Residue-level determinants of predicted binding to a DUF192 domain-containing protein

The surface covered by the binder is largely greasy and aromatic. Phenylalanines from a strand, a helix and a neighbouring loop form most of it, with a leucine, an alanine, a histidine and a tyrosine around them. Exposed backbone along one strand adds hydrogen-bonding groups, and a lysine and an arginine bring positive charge. The target is the DUF192 domain-containing protein of *Ferroacidibacillus organovorans*, and the binder is a 66-residue helical minibinder.

Target sequence: MYMYKGDLLIAHDIHEARSFFQRLRGLTGVHRLSAHAGMYFNHCSAVHTFFMKIPIDIIFMDRSDEIVKVVECVPPGQFSYCRGAAKTLELQAGAARRMGIEPRDRLQFTELCVKAPVARELSFR

Starting design: NSEERYRAIVLLFMAFVFEVLGPDPTLEAVRKLIDDFMAEYGGLLTPENRERLQKINRQVLRQVAQ

Predicted starting complex, target first:
């Protein structure tokens, strides 16, 4: 998926965790997460980092993809919960600050880069 | 081995935690889940790993209570 803030493309390698095992596993065992990569969880208000190898940023969102809470640089072995969150996004540690995303910002996620130029459509994944 | 079993039990516990938190979490529901899970699965852990899981239980309770 592609992730936007307004018209600005801020990440291009976002994966939705769909299966039970993907959702339970999350990013466990990952040794490196790129600046444009992340994992998106629908119907989710909590994140665990047990058995992870790297720290992450956790973004809690409502049903409209509006950011409710940002938890930066969460180390392995933690549990994080946000009452009222409906979705979660896991990013590289420090990514939220780099992308300039804050509570009340609204994100857009798309499988197609609809806001991209025609040239991007030819290179689209 | 005891570490592989611990990891499997922790991930199983997280699956139950996510289920309890989904609809309408109450601190009482989470406490009940923890008590029931420890009663059912706690005996499969070494004393050291049981204490590690109890640290996780305290984190979950603290997060839900705030």
């Amino acid at each position: 998926m592609y992730m936007y803030k307004g018209d600005l493309l801020i990440a291009h390698d976002i994966h939705e965790a769909r299966s039970f095992f993907q959702r339970l596993r999350g990013l466990t065992g990952v040794h490196r997460l790129s600046a444009h990569a992340g994992m998106y969880f629908n119907h989710c208000s909590a994140v665990h980092t047990f058995f992870m190898k790297i720290p992450i940023d956790i973004i809690f969102m409502d049903r409209s993809d509006e950011i409710v809470k940002v938890v930066e640089c969460v180390p392995p072995g933690q549990f994080s919960y946000c009452r009222g969150a409906a979705k979660t996004l896991e990013l590289q540690a420090g990514a939220a600050r780099r992308m300039g995303i804050e509570p009340r910002d609204r994100l857009q996620f798309t499988e197609l880069c609809v806001k991209a130029p025609v040239a991007r459509e030819l290179s689209f994944r | 081995n005891s570490e592989e079993r611990y990891r499997a039990i922790v991930l199983l516990f997280m699956a139950f935690v996510f289920e309890v938190l989904g609809p309408d979490p109450t601190l009482e529901a989470v406490r009940k889940l923890i008590d029931d899970f420890m009663a059912e699965y706690g005996g499969l852990l070494t004393p050291e790993n049981r204490e590690r899981l109890q640290k996780i239980n305290r984190q979950v309770l603290r997060q839900v209570a705030q």

Both the structures and the binding changes described here were computed, not measured; the changes reflect how favourably a structure prediction model rated each variant's interface.

In the starting design, helix 1 of the binder supplied most of the contacts. Tyr6, Arg7, Val10 and Leu11 lay against target Phe51, with Val10 also reaching target Phe50. Further along, Met14, Val17, Phe18 and Leu21 covered target His48, Phe79, Ala46 and Tyr81. Helix 3 added Ile56, Gln59, Val60, Gln63 and Val64, which ran beside target residues 77 to 83. Each variant was compared with the best design so far, the reference, and replaced it only if it outperformed it.

1. The first variant combined R7I, V10A and I56L. In the reference, Arg7 packed against target Phe51 with its charge near that of target Lys53, Val10 contacted target Phe50 and Phe51, and Ile56 contacted target Phe50. The variant strongly underperformed in silico, and the reference was kept. The model did not place the new side chains reliably, so their contacts cannot be described. A smaller residue at position 10 may have cost hydrophobic contact, but the three mutations cannot be separated here.

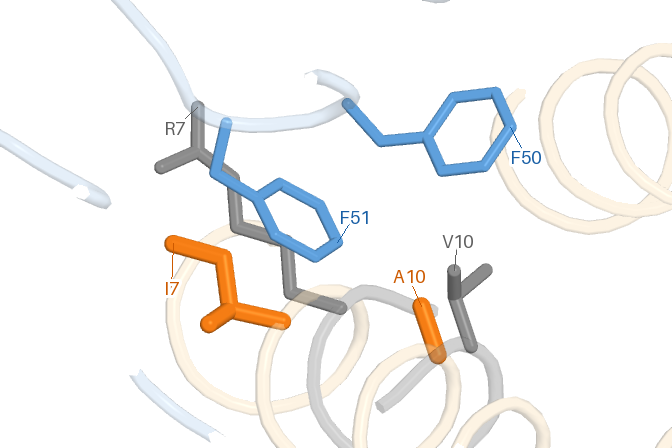
Close-up of V10A and R7I, with the old side chains in gray, the new ones in orange and target residues Phe50 and Phe51 in blue. Throughout, dashed lines are the polar contacts of just the one model drawn; only those that persist from model to model count as bonds in the text.

2. The second variant carried F18N, Q63M and V64G. Phe18 had packed on target Ala46 and His48. Gln63 had packed on target Phe79 and Ser80, its side chain hydrogen-bonding to the backbone of target Tyr81, while Val64 had touched Tyr81 and used its own backbone to bond target Arg83. Together the mutations were predicted to be highly deleterious. No dependable arrangement of the new residues emerged. Replacing an aromatic ring with a polar amide at position 18 is one plausible contributor among three.

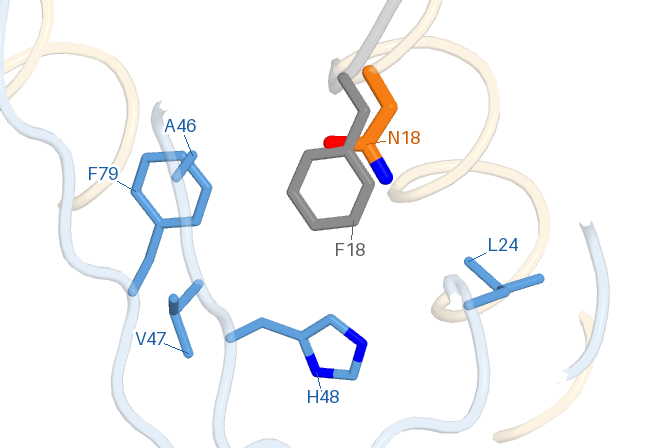
Close-up of F18N, with the variant laid onto the earlier design's pose and target residues Leu24, Ala46, Val47, His48 and Phe79 drawn.

3. The next variant tested A15V alone, at a helix 1 position where the small Ala15 touched target Phe20. The mutation was predicted to be neutral, and the reference stayed unchanged. Val15 kept the contact with Phe20 and added one with target Leu24, while the binder's Leu11 lost its own contact with Leu24. The larger side chain probably gained little because one hydrophobic contact replaced another.

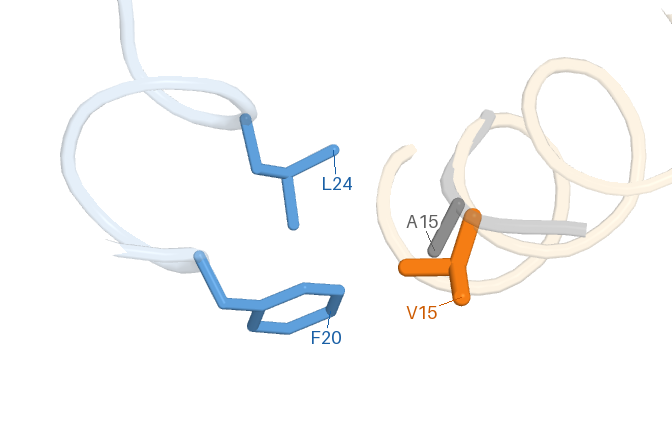
Close-up of A15V, with target residues Phe20 and Leu24 drawn.

4. V10A was then tested by itself. Val10, in the middle of the helix 1 contact surface, bridged target Phe50 and Phe51. The variant underperformed the reference in silico and was not carried forward. Ala10 still touched Phe51 but no longer reached Phe50, which suggests that the lost hydrophobic bulk mattered. This mutation had also been part of the first variant, whose much larger loss implies a further cost from R7I, I56L or both.

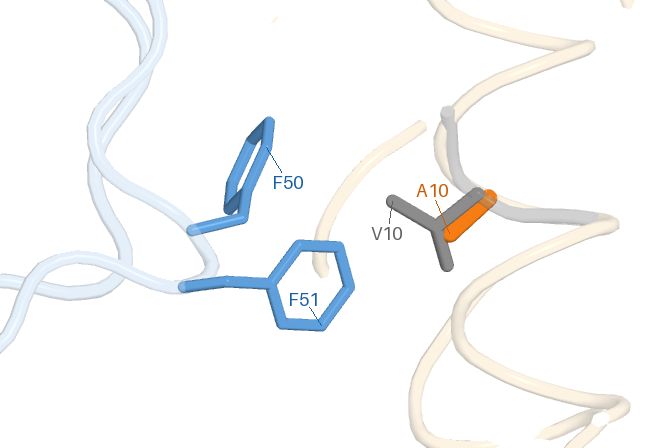
Close-up of V10A, with target residues Phe50 and Phe51 drawn.

5. V10L enlarged the same side chain instead of trimming it, again starting from a valine in contact with target Phe50 and Phe51. This too was predicted to be deleterious, and Val10 was retained. Leu10 kept both contacts, the binder's Gln59 gained contacts with target Gln78 and Phe79, and Arg7 no longer sat close to target Lys53. The contact list therefore does not explain the loss; the extra size may simply have fitted poorly.

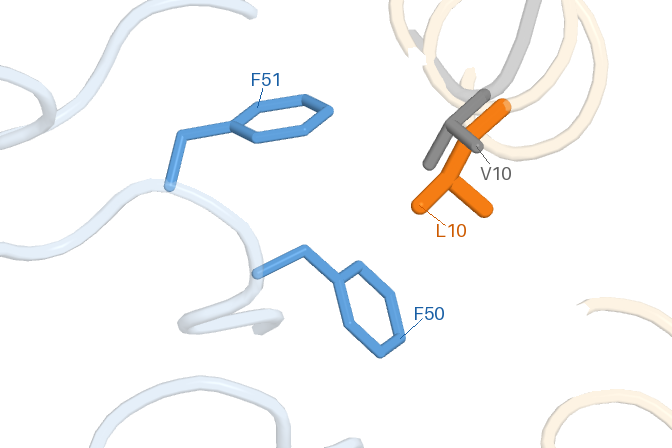
Close-up of V10L, with target residues Phe50 and Phe51 drawn.

6. This variant joined R7A, V17Y and V60Y. Arg7 lay on target Phe51 near Lys53, while Val17 on helix 1 and Val60 on helix 3 both packed against target Phe79. The combination underperformed by a wide margin in silico, leaving the reference in place. Its new contacts could not be assigned with confidence. Two bulky tyrosines in place of valines that shared one target residue may have been too large for the space, though R7A could also have contributed.

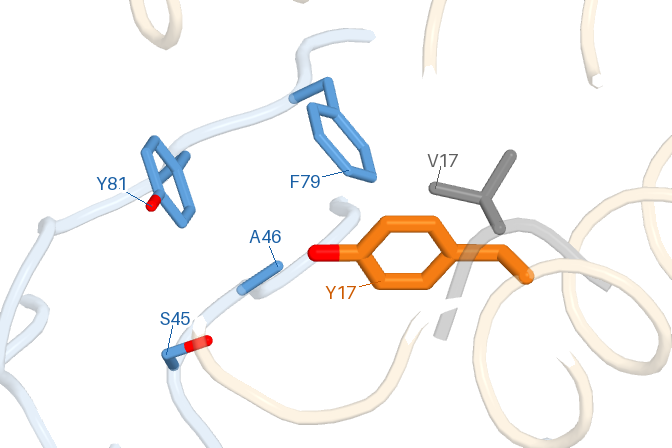
Close-up of V17Y, with target residues Ser45, Ala46, Phe79 and Tyr81 drawn.

7. Q59F replaced a polar helix 3 residue whose side chain hydrogen-bonded to the backbone of target Gly77 and Phe79. As a single mutation it was predicted to be severely deleterious, and Gln59 remained. The model gave no trustworthy position for Phe59. Phenylalanine cannot form the hydrogen bonds that glutamine made, which is the likeliest reason for the loss despite the aromatic residues nearby.

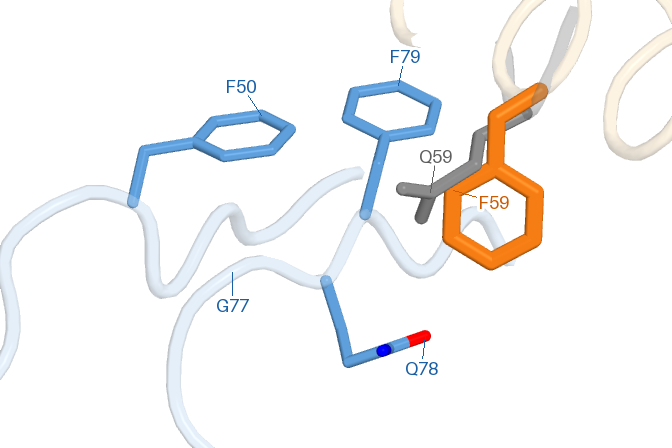
Close-up of Q59F, with target residues Phe50, Gly77, Gln78 and Phe79 drawn.

8. Y6F removed only the hydroxyl group of Tyr6, a residue near the start of helix 1 that packed on target Phe51. The variant outperformed the reference in silico and replaced it, so Phe6 was carried forward. Phe6 kept the same contact with Phe51. The old hydroxyl had no recorded hydrogen bond to the target, so a less polar ring may have suited this aromatic neighbour better.

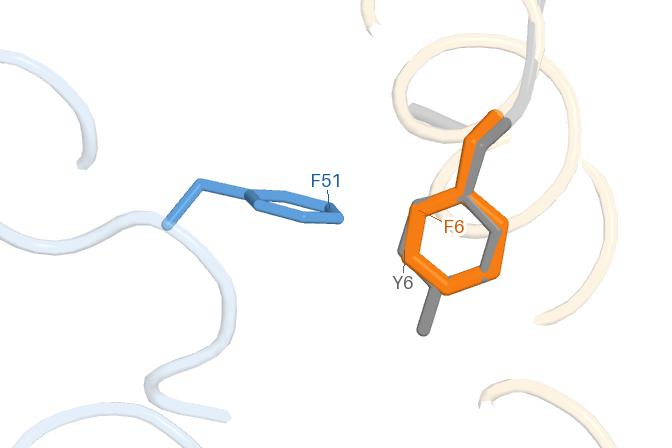
Close-up of Y6F, with target residue Phe51 drawn.

9. Against the new reference, Q63D shortened a helix 3 side chain and gave it a negative charge. Gln63 had packed on target Phe79 and Ser80 and hydrogen-bonded through its side chain to the backbone of target Tyr81. The outcome was a large predicted loss, and the mutation was dropped. Asp63 kept the bond to Tyr81 and the contact with Phe79 but lost Ser80, and the binder's Pro25 lost its backbone bond to target Arg83. The shorter side chain probably filled this site less well.

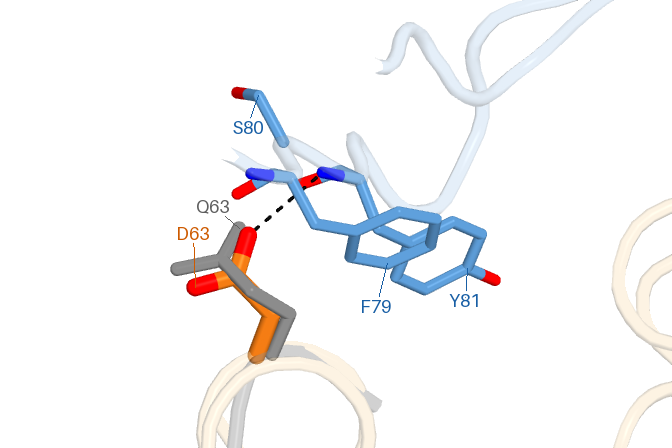
Close-up of Q63D, with target residues Phe79, Ser80 and Tyr81 drawn.

10. F37H lay on helix 2, where Phe37 made no steady contact with the target. Exchanging it for histidine was predicted to be neutral, and the reference was unchanged. His37 made no steady target contact either, which is consistent with a position outside the interface.

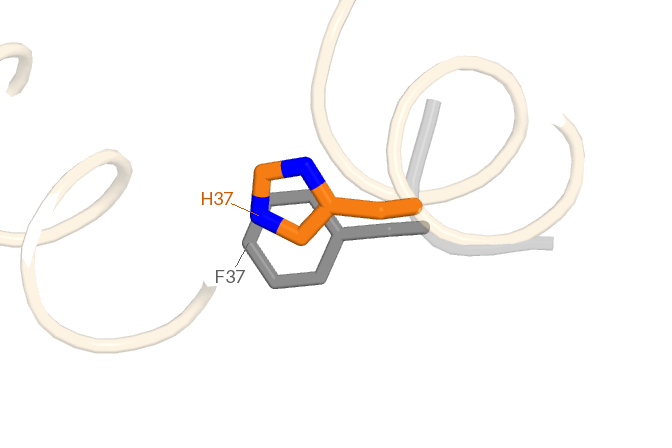
Close-up of F37H, with no target residue close enough to be drawn.

11. P25V, Q59I and V64T were introduced together. Pro25, in a loop, used its backbone to bond target Arg83, as did Val64, which also packed on target Tyr81. The side chain of Gln59 bonded to the backbone of target Gly77 and Phe79. The variant underperformed the reference and was set aside. Val25 gained contact with Tyr81 and kept the bond to Arg83, and Gly22 and Pro23 formed new backbone bonds to Tyr81 and Arg83. However, Ile59 had only hydrophobic contacts, with target Phe50 and Phe79, Thr64 made only marginal contact, and Gln63 lost its bond to Tyr81. The lost side-chain hydrogen bonds may have outweighed the gains, but no single mutation can be held responsible.

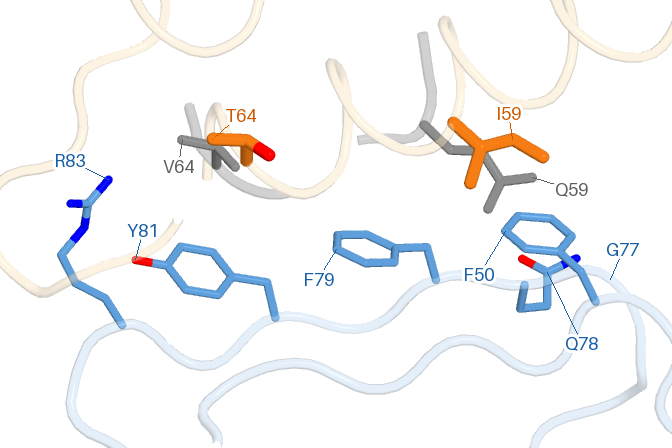
Close-up of Q59I and V64T, with target residues Phe50, Gly77, Gln78, Phe79, Tyr81 and Arg83 drawn.

12. L53M changed a helix 3 residue with no steady contact with the target. In silico, the variant was on a par with the reference, which was retained. Met53 also made no steady contact, although the binder's Gln59 gained one with target Gln78. The similar size and greasiness of leucine and methionine fit the small effect.

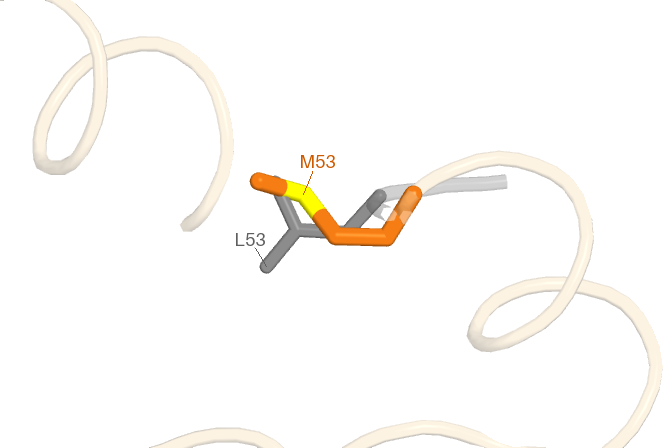
Close-up of L53M, with no target residue close enough to be drawn.

13. F6S, R7K and Q66L were combined next. Phe6 and Arg7 both packed on target Phe51, and Gln66, at the end of the chain, made only slight contact with target Arg83. The variant fell far below the reference in silico, so all three original residues stayed. The predicted placement was too uncertain to list new contacts. Serine offers neither the ring nor the greasy surface of Phe6, a probable but unproven source of the loss, since R7K and Q66L were present too.

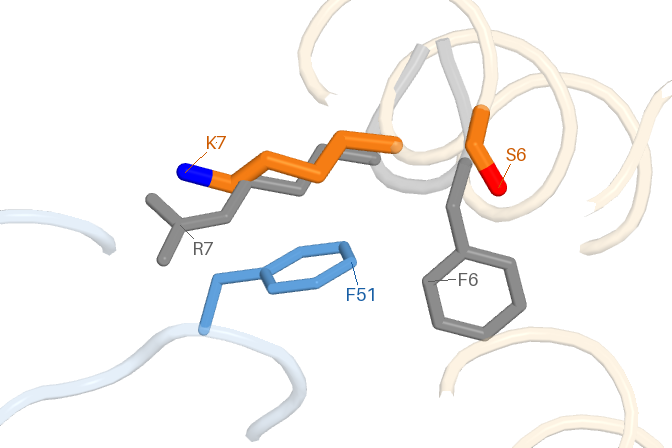
Close-up of R7K and F6S, with target residue Phe51 drawn.

14. Another variant altered three helix 1 residues through F6V, M14V and F18D. Phe6 contacted target Phe51; Met14 contacted target His48, Phe50 and Phe79; and Phe18 contacted target Ala46 and His48. Together these mutations were predicted to be strongly deleterious, and none was kept. Once more, the model left the new contacts unresolved. All three reduced hydrophobic bulk, which may explain the loss, although their separate shares are unknown.

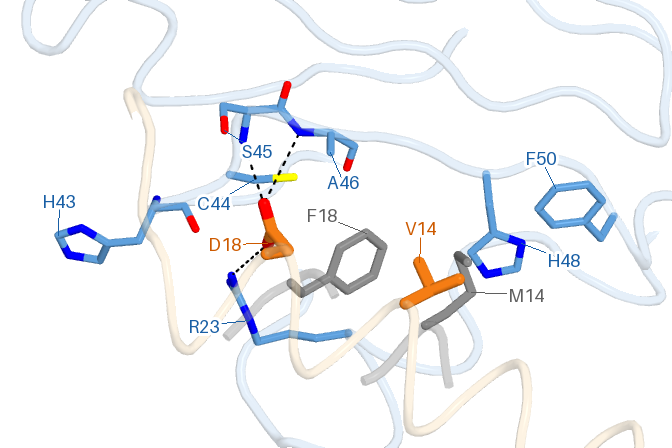
Close-up of F18D and M14V, with target residues Arg23, His43, Cys44, Ser45, Ala46, His48 and Phe50 drawn.

15. R7Q, L11A and F18Y also fell on helix 1. Arg7 packed on target Phe51, Leu11 made light contact with target Leu24, His48 and Phe51, and Phe18 packed on target Ala46 and His48. Measured against the reference, the variant underperformed heavily in silico and was rejected. Gln7 still touched Phe51, Ala11 touched only Leu24, and Tyr18 kept both of Phe18's contacts. Lost bulk at position 11 may have contributed, but this variant alone could not apportion the effect.

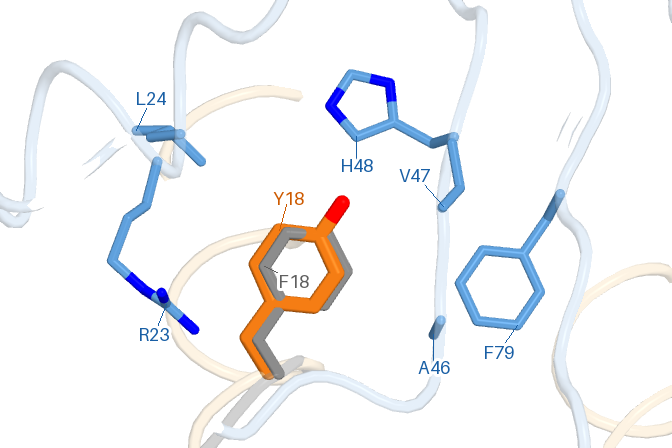
Close-up of F18Y in the variant with R7Q and L11A, with target residues Arg23, Leu24, Ala46, Val47, His48 and Phe79 drawn.

16. F18Y was also tested alone, adding a hydroxyl to the ring that lay against target Ala46 and His48. It was predicted to be deleterious, though less so than the preceding combination, and Phe18 was kept. Tyr18 retained both contacts, so the contacts themselves do not account for the loss; the added polar group may have been poorly accommodated. The difference between the two variants suggests that R7Q, L11A or both carried an additional cost.

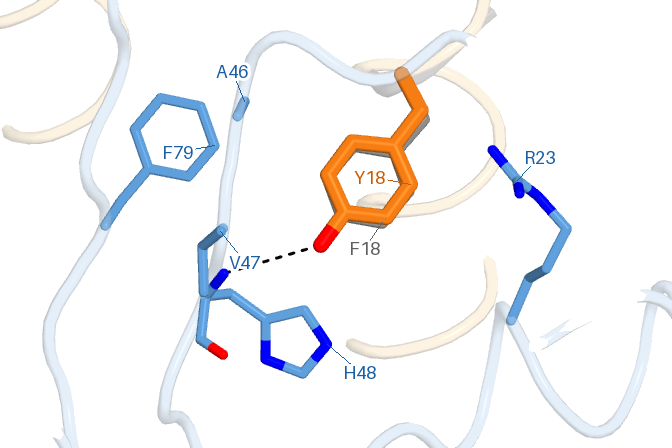
Close-up of F18Y as a single mutation, with target residues Arg23, Ala46, Val47, His48 and Phe79 drawn.

17. The last variant combined F16A, P23E and F37H. Phe16 and Pro23 on helix 1 and Phe37 on helix 2 all lacked steady contact with the target. The variant outperformed the reference in silico, and all three mutations were carried forward. None of the new residues gained a steady target contact, so the interface does not explain the improvement. F37H had been neutral alone against this same reference, which points towards F16A, P23E or the combination. Fewer greasy side chains away from the target may have helped the binder itself.

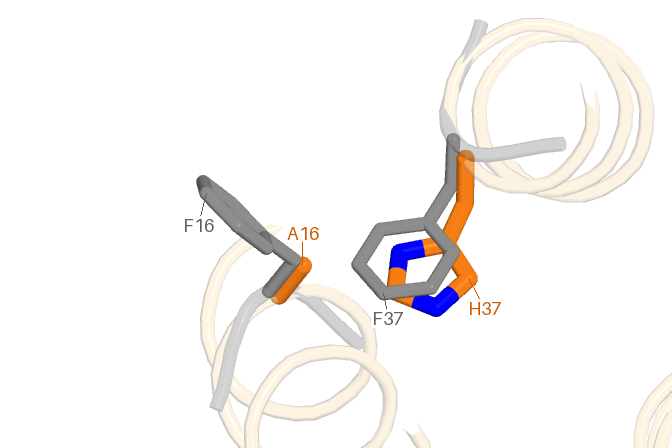
Close-up of F16A and F37H, with no target residue close enough to be drawn.

This last variant was the best design overall, and was predicted to be far better than the starting design. It differed from it by Y6F, F16A, P23E and F37H.

Final design: NSEERFRAIVLLFMAAVFEVLGEDPTLEAVRKLIDDHMAEYGGLLTPENRERLQKINRQVLRQVAQ

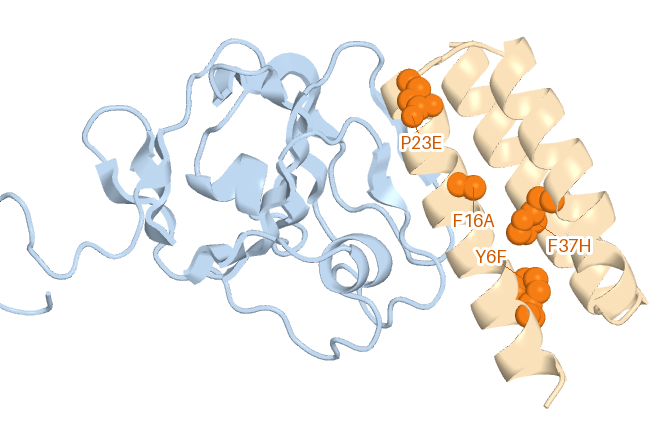
The whole final complex, with the target in pale blue, the binder in pale orange and the side chains that differ from the start shown as orange spheres.

Taken together, the predictions favor a binder that lays a greasy helix 1 across this target and uses glutamines on helix 3 to meet its strand. At position 6, facing target Phe51, phenylalanine was preferred to tyrosine; serine and valine appeared only in combinations that failed. Position 10 favored valine, since both the smaller alanine and the larger leucine were predicted to weaken binding. Position 18, against target Ala46 and His48, favored phenylalanine over tyrosine, and the variants that placed asparagine or aspartate there also did badly, though alongside other changes. Position 15 tolerated either alanine or valine.

On helix 3, position 59 called for a side chain able to hydrogen-bond to the backbone of target Gly77 and Phe79. Phenylalanine was strongly disfavored there, and isoleucine occurred in a losing combination. Glutamine at position 63 was clearly preferred to aspartate. The evidence is weaker for Arg7, Leu11, Met14, Val17, Val60 and Val64, which were changed only in groups that lost; keeping them is the cautious choice. Away from the target, positions 37 and 53 tolerated substitution, and the joint gain from F16A, P23E and F37H suggests that residues outside the interface also deserve attention. What the predictions advise against is trimming or overfilling the contact at position 10, adding a hydroxyl to the rings at positions 6 and 18, and giving up the polar side chain at position 59.